Researcher: The target is an Asp23/Gls24 family envelope stress response protein from Eubacteriales. The site combines helical surface with neighboring loops, and the binder is a nanobody.

Target sequence: MEPKNNKATGSMKISEEVVATIVKSVLSEIEGVHSLATRPVAPSEMLMKNASLKPITIYLSADVAAIDICVNLCFGVKLKSIAEQIQQKVKDTVQDMTGIAVSKVNVFVAGAKPKEQA

Starting nanobody: QVQLQESGGGLVQAGGSLRLSCTTSGLTSRVNVISWFRQAPGEEREFVGAIVRIIGLTDYADSVKGRFTISRDNAKNTFYLQMNSLKTEDTAVYYCAAGRRIGGTSPEDYRYWGQGTQVTVSS

The two are predicted to dock like this:
């Protein structure tokens, strides 16, 4: 059993939840991203307590993360351009804040939506 | 230029409470973590707790968990350490520090430091 707190080494454990929270913060700052979206859930997954694929999924292994992000975009954005911006900002921010290497950032676009509240 | 200034230290009886403030100026976007350390006479600086600026997540040393809470003001330029259920072993100079990387619990992980404020817990 790993020690809960390792005061002597000067590092605390970065969880998938922490990384996901960082990603949410980054996405909120990118113009053209309308909202987070969920991917379709297989019928068998609907019977589980966690029945949805989260909009942000972190696959964390050793000191490397792969990140899956599902979003709705605003009308009028260039899909490739905004996807690349998401990938670059998410990778840079996560690596800078955590020191965890990001092997890839996959961006899934669920749809496009009008700016409802504007 | 990043500057940190602690205040709010003083004398308090065991079991009492005290709130420290860390007023910051010049924080850049590369400062991601504000932390508190403490140093008793003859000891090395010991990690107390930290807050991640943009997401508000906190972490604490086991010795203070459940008794100390880190928060920030609405203007986001002052960070607080609320210390409850104080013990005589909490007596120390308390420092706030600013750094880049989440999860650092060693003084070497932090580039910017305040000058410290004395907290004395009497029985």
């Amino acid at each position: 059993m790993e020690p809960k707190n390792n005061k002597a080494t000067g590092s605390m454990k970065i969880s998938e939840e922490v990384v996901a929270t960082i990603v949410k913060s980054v996405l909120s700052e990118i113009e053209g991203v309308h909202s987070l979206a969920t991917r379709p859930v297989a019928p068998s997954e609907m019977l589980m307590k966690n029945a949805s694929l989260k909009p942000i999924t972190i696959y964390l292994s050793a000191d490397v993360a792969a990140i899956d992000i599902c979003v709705n975009l605003c009308f009028g954005v260039k899909l490739k351009s905004i996807a690349e911006q998401i990938q670059q900002k998410v990778k840079d921010t996560v690596q800078d804040m955590t020191g965890i290497a990001v092997s890839k950032v996959n961006v899934f676009v669920a749809g496009a939506k009008p700016k409802e509240q504007a | 230029q990043v500057q940190l200034q602690e205040s709010g230290g003083g004398l308090v009886q065991a079991g009492g409470s005290l709130r420290l403030s860390c007023t910051t100026s010049g924080l850049t976007s590369r400062v991601n973590v504000i932390s508190w350390f403490r140093q008793a006479p003859g000891e090395e600086r010991e990690f107390v707790g930290a807050i991640v600026r943009i997401i508000g997540l906190t972490d604490y040393a086991d010795s203070v968990k459940g008794r100390f809470t880190i928060s920030r003001d609405n203007a986001k330029n002052t960070f607080y350490l609320q210390m409850n259920s104080l013990k005589t072993e909490d007596t120390a100079v308390y420092y706030c520090a600013a750094g880049r990387r989440i999860g650092g619990t060693s003084p070497e992980d932090y580039r910017y430091w305040g000058q410290g404020t004395q907290v004395t817990v009497s029985s």

How do they meet?

Modeller: Every structure and binding effect here comes from computation, not measurement. Numbering is sequential along each chain, not an antibody scheme. The binder's N32, I54, R100, R101 and I102 gather around target residues D96 to G99, where a helix ends. Binder I55 and L57 cover the target's helical V18, T21 and I22, while D59, I102 and T105 reach the target loop around M12.

Researcher: What does N32V do in CDR1?

Modeller: It ranks worse than the starting design, which remains the baseline. N32 hydrogen-bonds to target D96 and rests against M97. Valine's side chain cannot make that bond, a plausible cause, though the variant has no reliable pose.

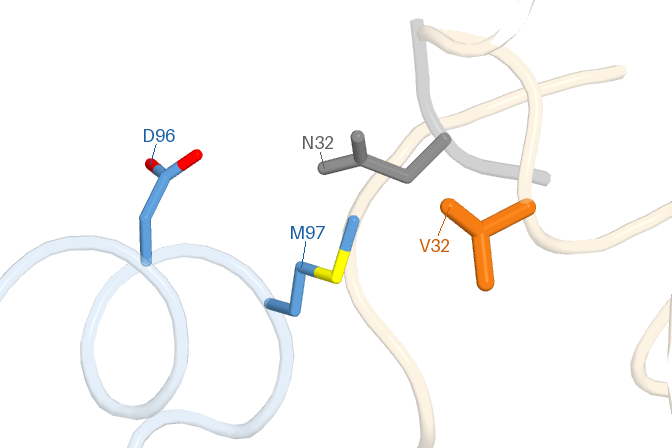
N32V beside target D96 and M97, with the old side chain gray, the new one orange and target residues blue. These views use one predicted model apiece and draw its polar contacts as dashes; some don't hold up in repeat predictions, and the text doesn't count them.

Researcher: And D59Y + G103F + G104A?

Modeller: Computed binding goes up, making this the baseline. In CDR3, G103 only grazes the target loop, whereas F103 lies against its M12, K13 and I14. Y59 in CDR2 keeps the contact with target M12, and position 104 has no stable partner either way. The pose shifts: binder I102 gains target T98, while L57 leaves target V18 and T105 leaves target G10. Added nonpolar coverage may help, but no swap is isolated.

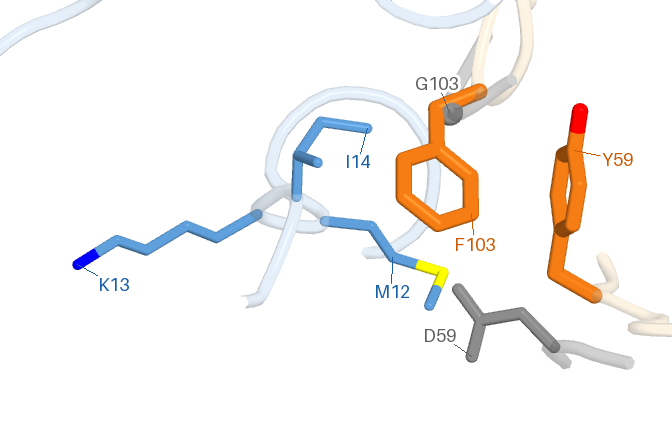
G103F and D59Y with target M12, K13 and I14.

Researcher: How does I54V + F103K fare?

Modeller: It ranks about the same, so the baseline stays. V54 in CDR2 still meets target M97, and K103 keeps target M12 and I14 but loses K13. Binder L57 regains target V18 as I55 loses target I22. Lysine's hydrocarbon stem may partly substitute for the ring.

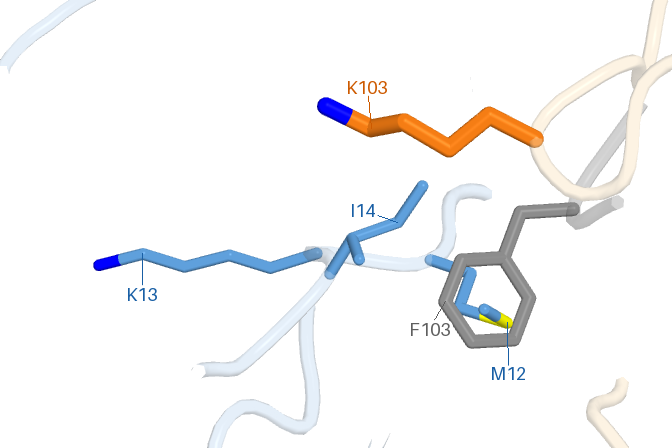
F103K with target M12, K13 and I14.

Researcher: What about R101E + I102Q in CDR3?

Modeller: Computed binding goes down sharply, and the pair is dropped. In the baseline, R101 hydrogen-bonds to the target's D96 backbone and lies along T98 and G99. I102 nestles among target I14, M97 and T98, bonding backbone to backbone with M97. The variant cannot be placed with confidence. An acid near D96 and a polar amide in a largely nonpolar spot could both be costly.

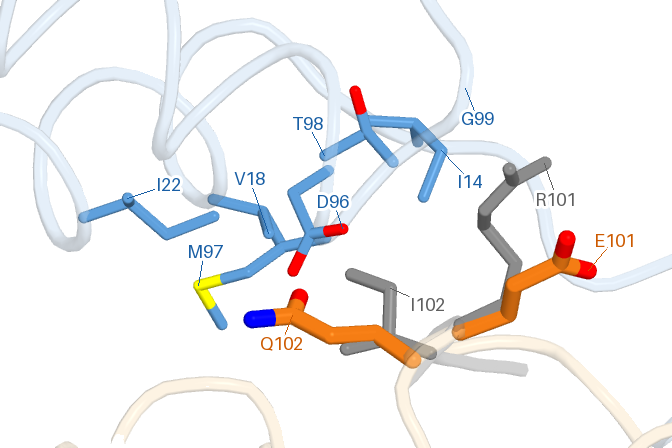
I102Q and R101E laid onto the earlier design's pose, with target residues including I14 and D96 to G99.

Researcher: What happens with N32I + V52I + T105L?

Modeller: This trial ranks far worse and is not kept. Beforehand, V52 in CDR2 only brushes target M97 and T105 has no lasting contact, while N32 bonds to target D96. Losing that bond would echo N32V, but the new pose is uncertain and the swaps cannot be separated here.

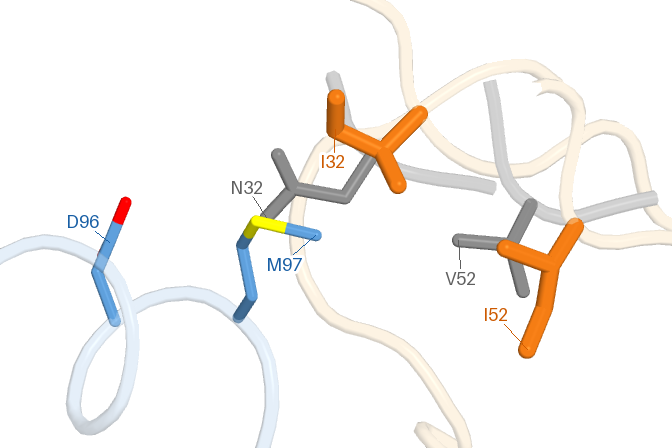
N32I and V52I with target D96 and M97.

Researcher: And Y59R + R100K?

Modeller: The pair is expected to reduce affinity, so the baseline holds. Y59 leans on target M12, and R100 in CDR3 sits against target D96 in a salt bridge. Lysine keeps the charge but lacks arginine's flat, branched head, and a charge at 59 may suit methionine poorly. No dependable pose settles which matters.

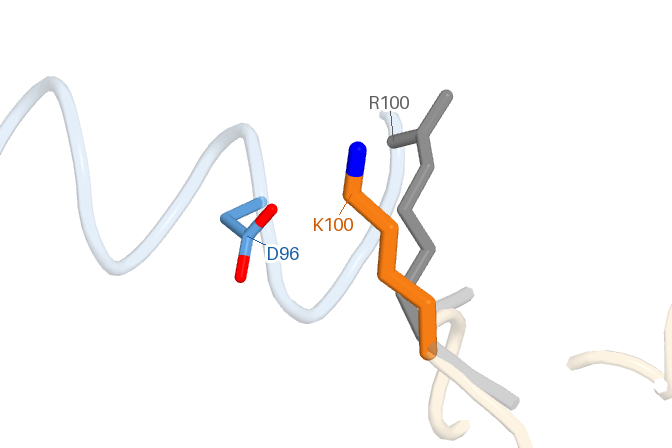
R100K with target D96.

Researcher: What does I54F + R100S give?

Modeller: It ranks worse and is discarded. Serine cannot keep R100's salt bridge to target D96, and phenylalanine brings a bulky ring where I54 meets target M97. Either could contribute, and the variant's placement is unresolved.

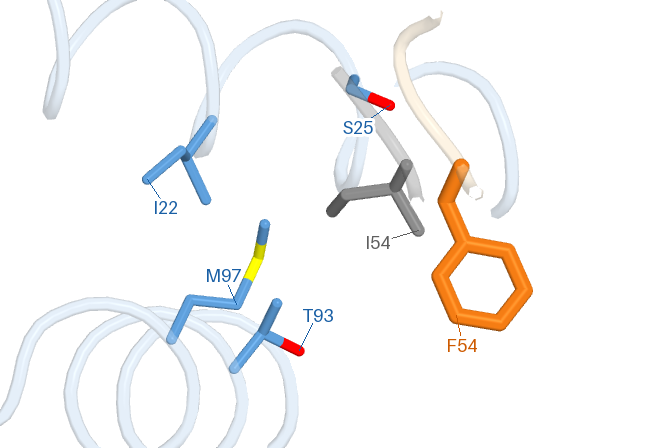
I54F with target I22, S25, T93 and M97.

Researcher: What about I54R?

Modeller: Computed binding goes up by a large margin, and this becomes the baseline. Isoleucine contacts only target M97. Arginine keeps that contact, extends to target T93 and S25, hydrogen-bonds to S25 and forms a salt bridge with E29. Its long stem and charged tip seem suited to a nonpolar patch with a polar, acidic rim. Binder R30 also gains a salt bridge to target D96.

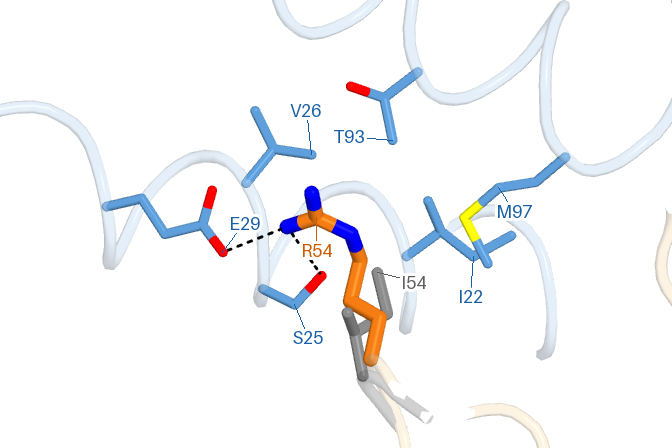
I54R with target I22, S25, V26, E29, T93 and M97.

Researcher: And V33E in CDR1?

Modeller: Predicted binding is essentially unchanged, and valine stays. Neither side chain engages the target steadily, which probably explains why the added charge matters little.

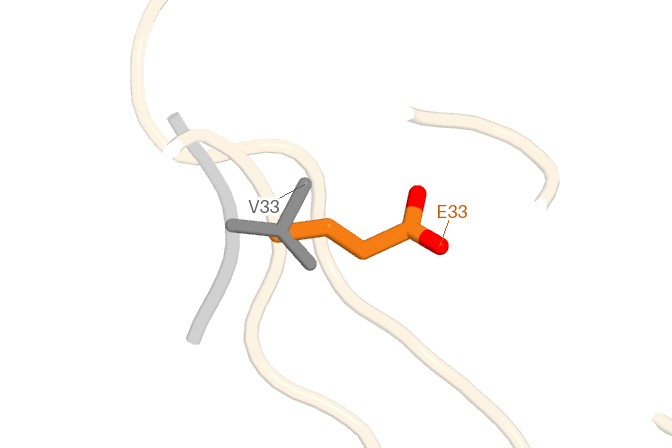
V33E, with no target residue near enough to draw.

Researcher: How does R54K + T105N compare?

Modeller: It is computed to be unfavorable and is set aside. K54 still touches target S25, T93 and M97 and pairs with E29, but the pose shifts and its hydrogen bond to S25 now uses backbone. N105 skims target A8 and S11, where threonine has no stable contact. Arginine's geometry may fit better, though such similar contacts do not clearly explain the drop.

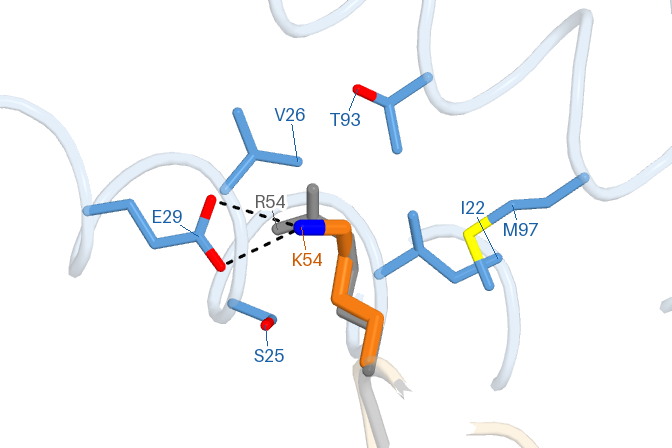
R54K with target residues including S25, E29, T93 and M97.

Researcher: What comes of N32H + T105L?

Modeller: The pair is expected to enhance affinity, and both swaps join the baseline. H32 preserves asparagine's hydrogen bond to target D96 and its contact with M97, and also presses against D96. Unlike valine or isoleucine, histidine offers surface while remaining able to hydrogen-bond, which may be the benefit. L105 gains a glancing contact with target M12 and could contribute too.

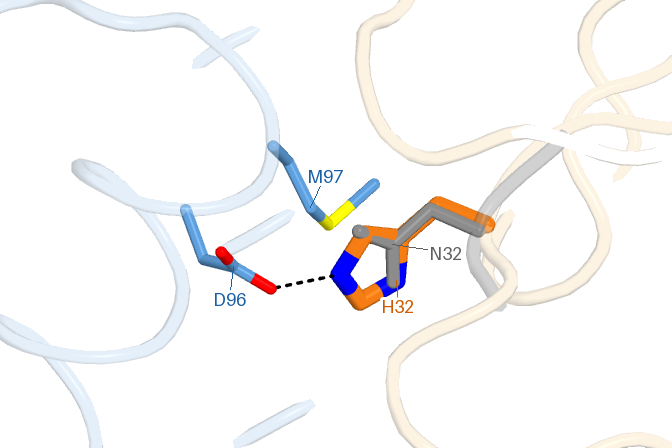
N32H with target D96 and M97.

Researcher: And F103I?

Modeller: It ranks level with the baseline, so F103 stays. Isoleucine covers the same target M12, K13 and I14, while binder R30 settles against target D96 and L57 regains target V18. An aromatic ring appears unnecessary here.

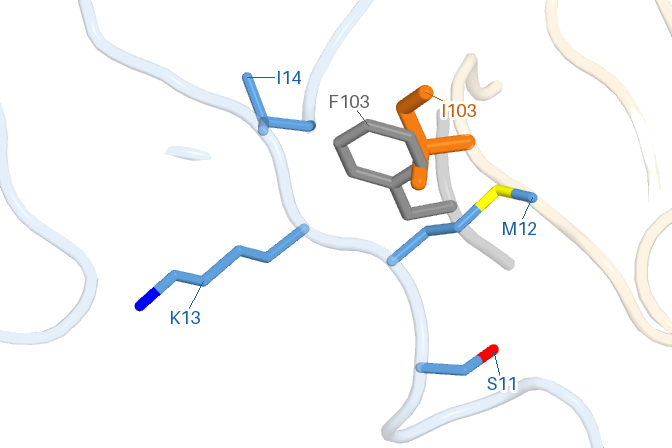
F103I with target S11, M12, K13 and I14.

Researcher: What about H32N + Y59D, restoring the starting residues there?

Modeller: Computed binding goes down, so H32 and Y59 remain. N32 still bonds to target D96 and touches M97, but lacks histidine's close fit against D96. D59 does not hold target M12 as tyrosine does, and binder F103 loses target K13. Thinner packing at either swapped position could be responsible.

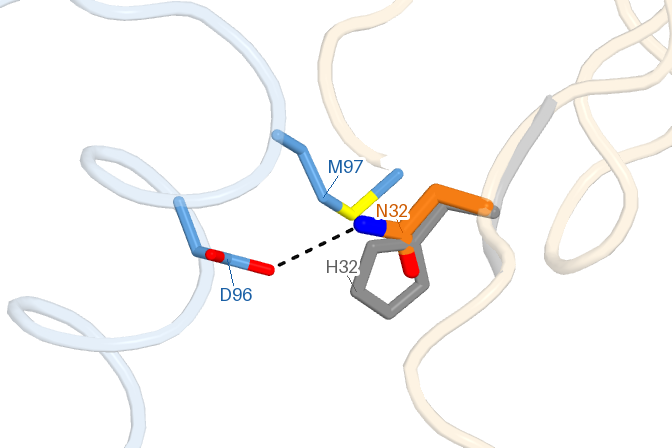
H32N with target D96 and M97, the old binder laid onto the new pose.

Researcher: How does V52T + R101H + F103G do?

Modeller: It is computed to be strongly unfavorable, and none of it carries forward. H101 stays against target T98 and G99 but loses arginine's bond to the D96 backbone. G103 trades side-chain coverage of target M12, K13 and I14 for a backbone hydrogen bond with M12, and T52 loses a faint contact with target M97. In the shifted pose, binder L57 meets target V18, and L105 touches target S11 and bonds backbone to backbone with G10. These gains apparently cannot offset the losses.

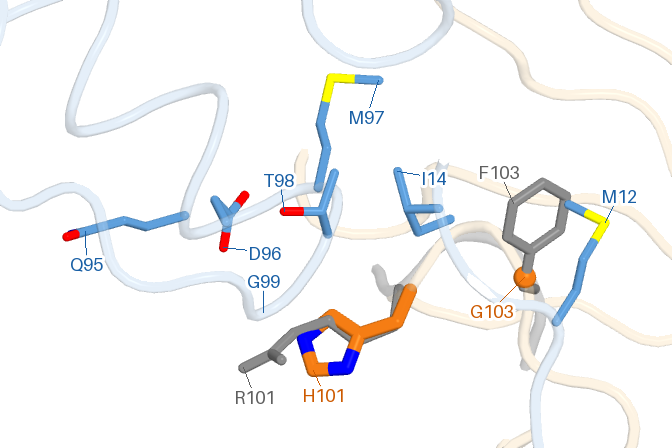
R101H and F103G with target M12, I14 and Q95 to G99.

Researcher: And L105A?

Modeller: Computed binding hardly moves, leaving the baseline as it is. Leucine only brushes target M12, so alanine probably gives up little in losing that contact. Elsewhere, binder F103 picks up target V18.

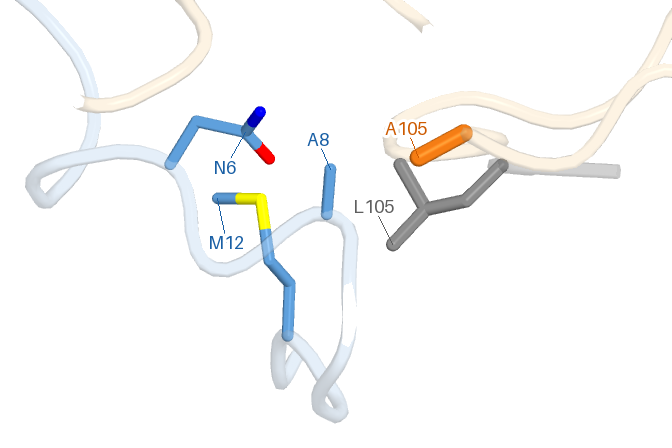
L105A with target N6, A8 and M12.

Researcher: What does Y59P do?

Modeller: The ranking is about the same, and tyrosine is retained. Proline also rests on target M12, suggesting that a modest nonpolar surface suffices. Binder F103 gains target V18 while I102 loses target I14.

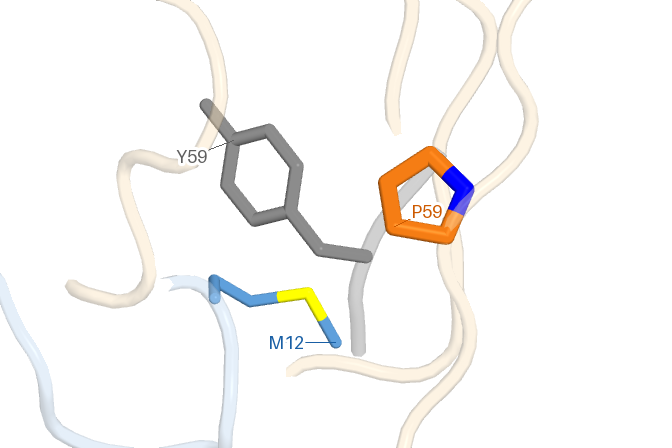
Y59P with target M12.

Researcher: And V52I + L105F?

Modeller: This trial ranks better and becomes the baseline. F105 sits against target M12, which leucine only grazes, and binder F103 gains target V18. I52, like valine, makes only marginal contact with target M97. The ring against methionine is the likelier contributor, but neither swap is tested alone.

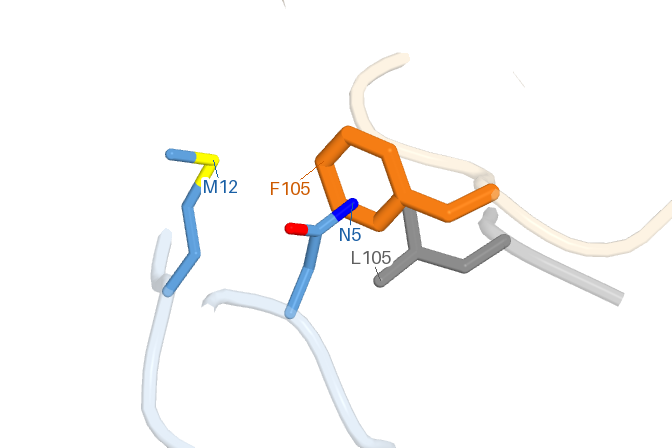
L105F with target N5 and M12.

Researcher: Which design is best overall?

Modeller: That one, which ranks far better than the start and has a confidently predicted interface. It carries N32H + V52I + I54R + D59Y + G103F + G104A + T105F.

Final sequence: QVQLQESGGGLVQAGGSLRLSCTTSGLTSRVHVISWFRQAPGEEREFVGAIIRRIGLTYYADSVKGRFTISRDNAKNTFYLQMNSLKTEDTAVYYCAAGRRIFAFSPEDYRYWGQGTQVTVSS

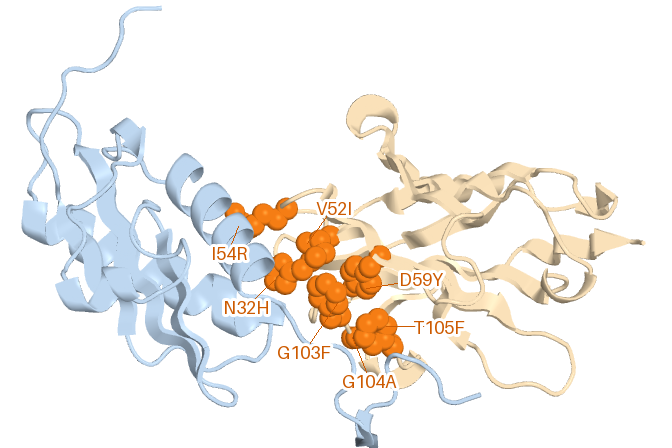
The whole final complex, target pale blue and binder pale orange, with side chains that differ from the start as orange spheres.

Researcher: What does this target want from a binder?

Modeller: The predictions favor polar and positive partners for its acids, with nonpolar coverage nearby. The clearest single gain is arginine at binder position 54, reaching target S25 and E29 while touching M97. Target D96 is served by binder R30 and R100, a hydrogen-bonding side chain at 32 such as histidine, and R101 at its backbone.

On the nonpolar side, binder I55 covers target T21 and I22, and I102 fits among target I14, M97 and T98. Around target M12, the predictions favor phenylalanine or isoleucine at binder position 103, tyrosine or proline at 59, and probably phenylalanine at 105.

They argue against aliphatic residues at binder position 32. Designs that replace R100, R101 or I102, put a charge at 59 or return 103 to glycine also rank worse, though those warnings come from combined swaps.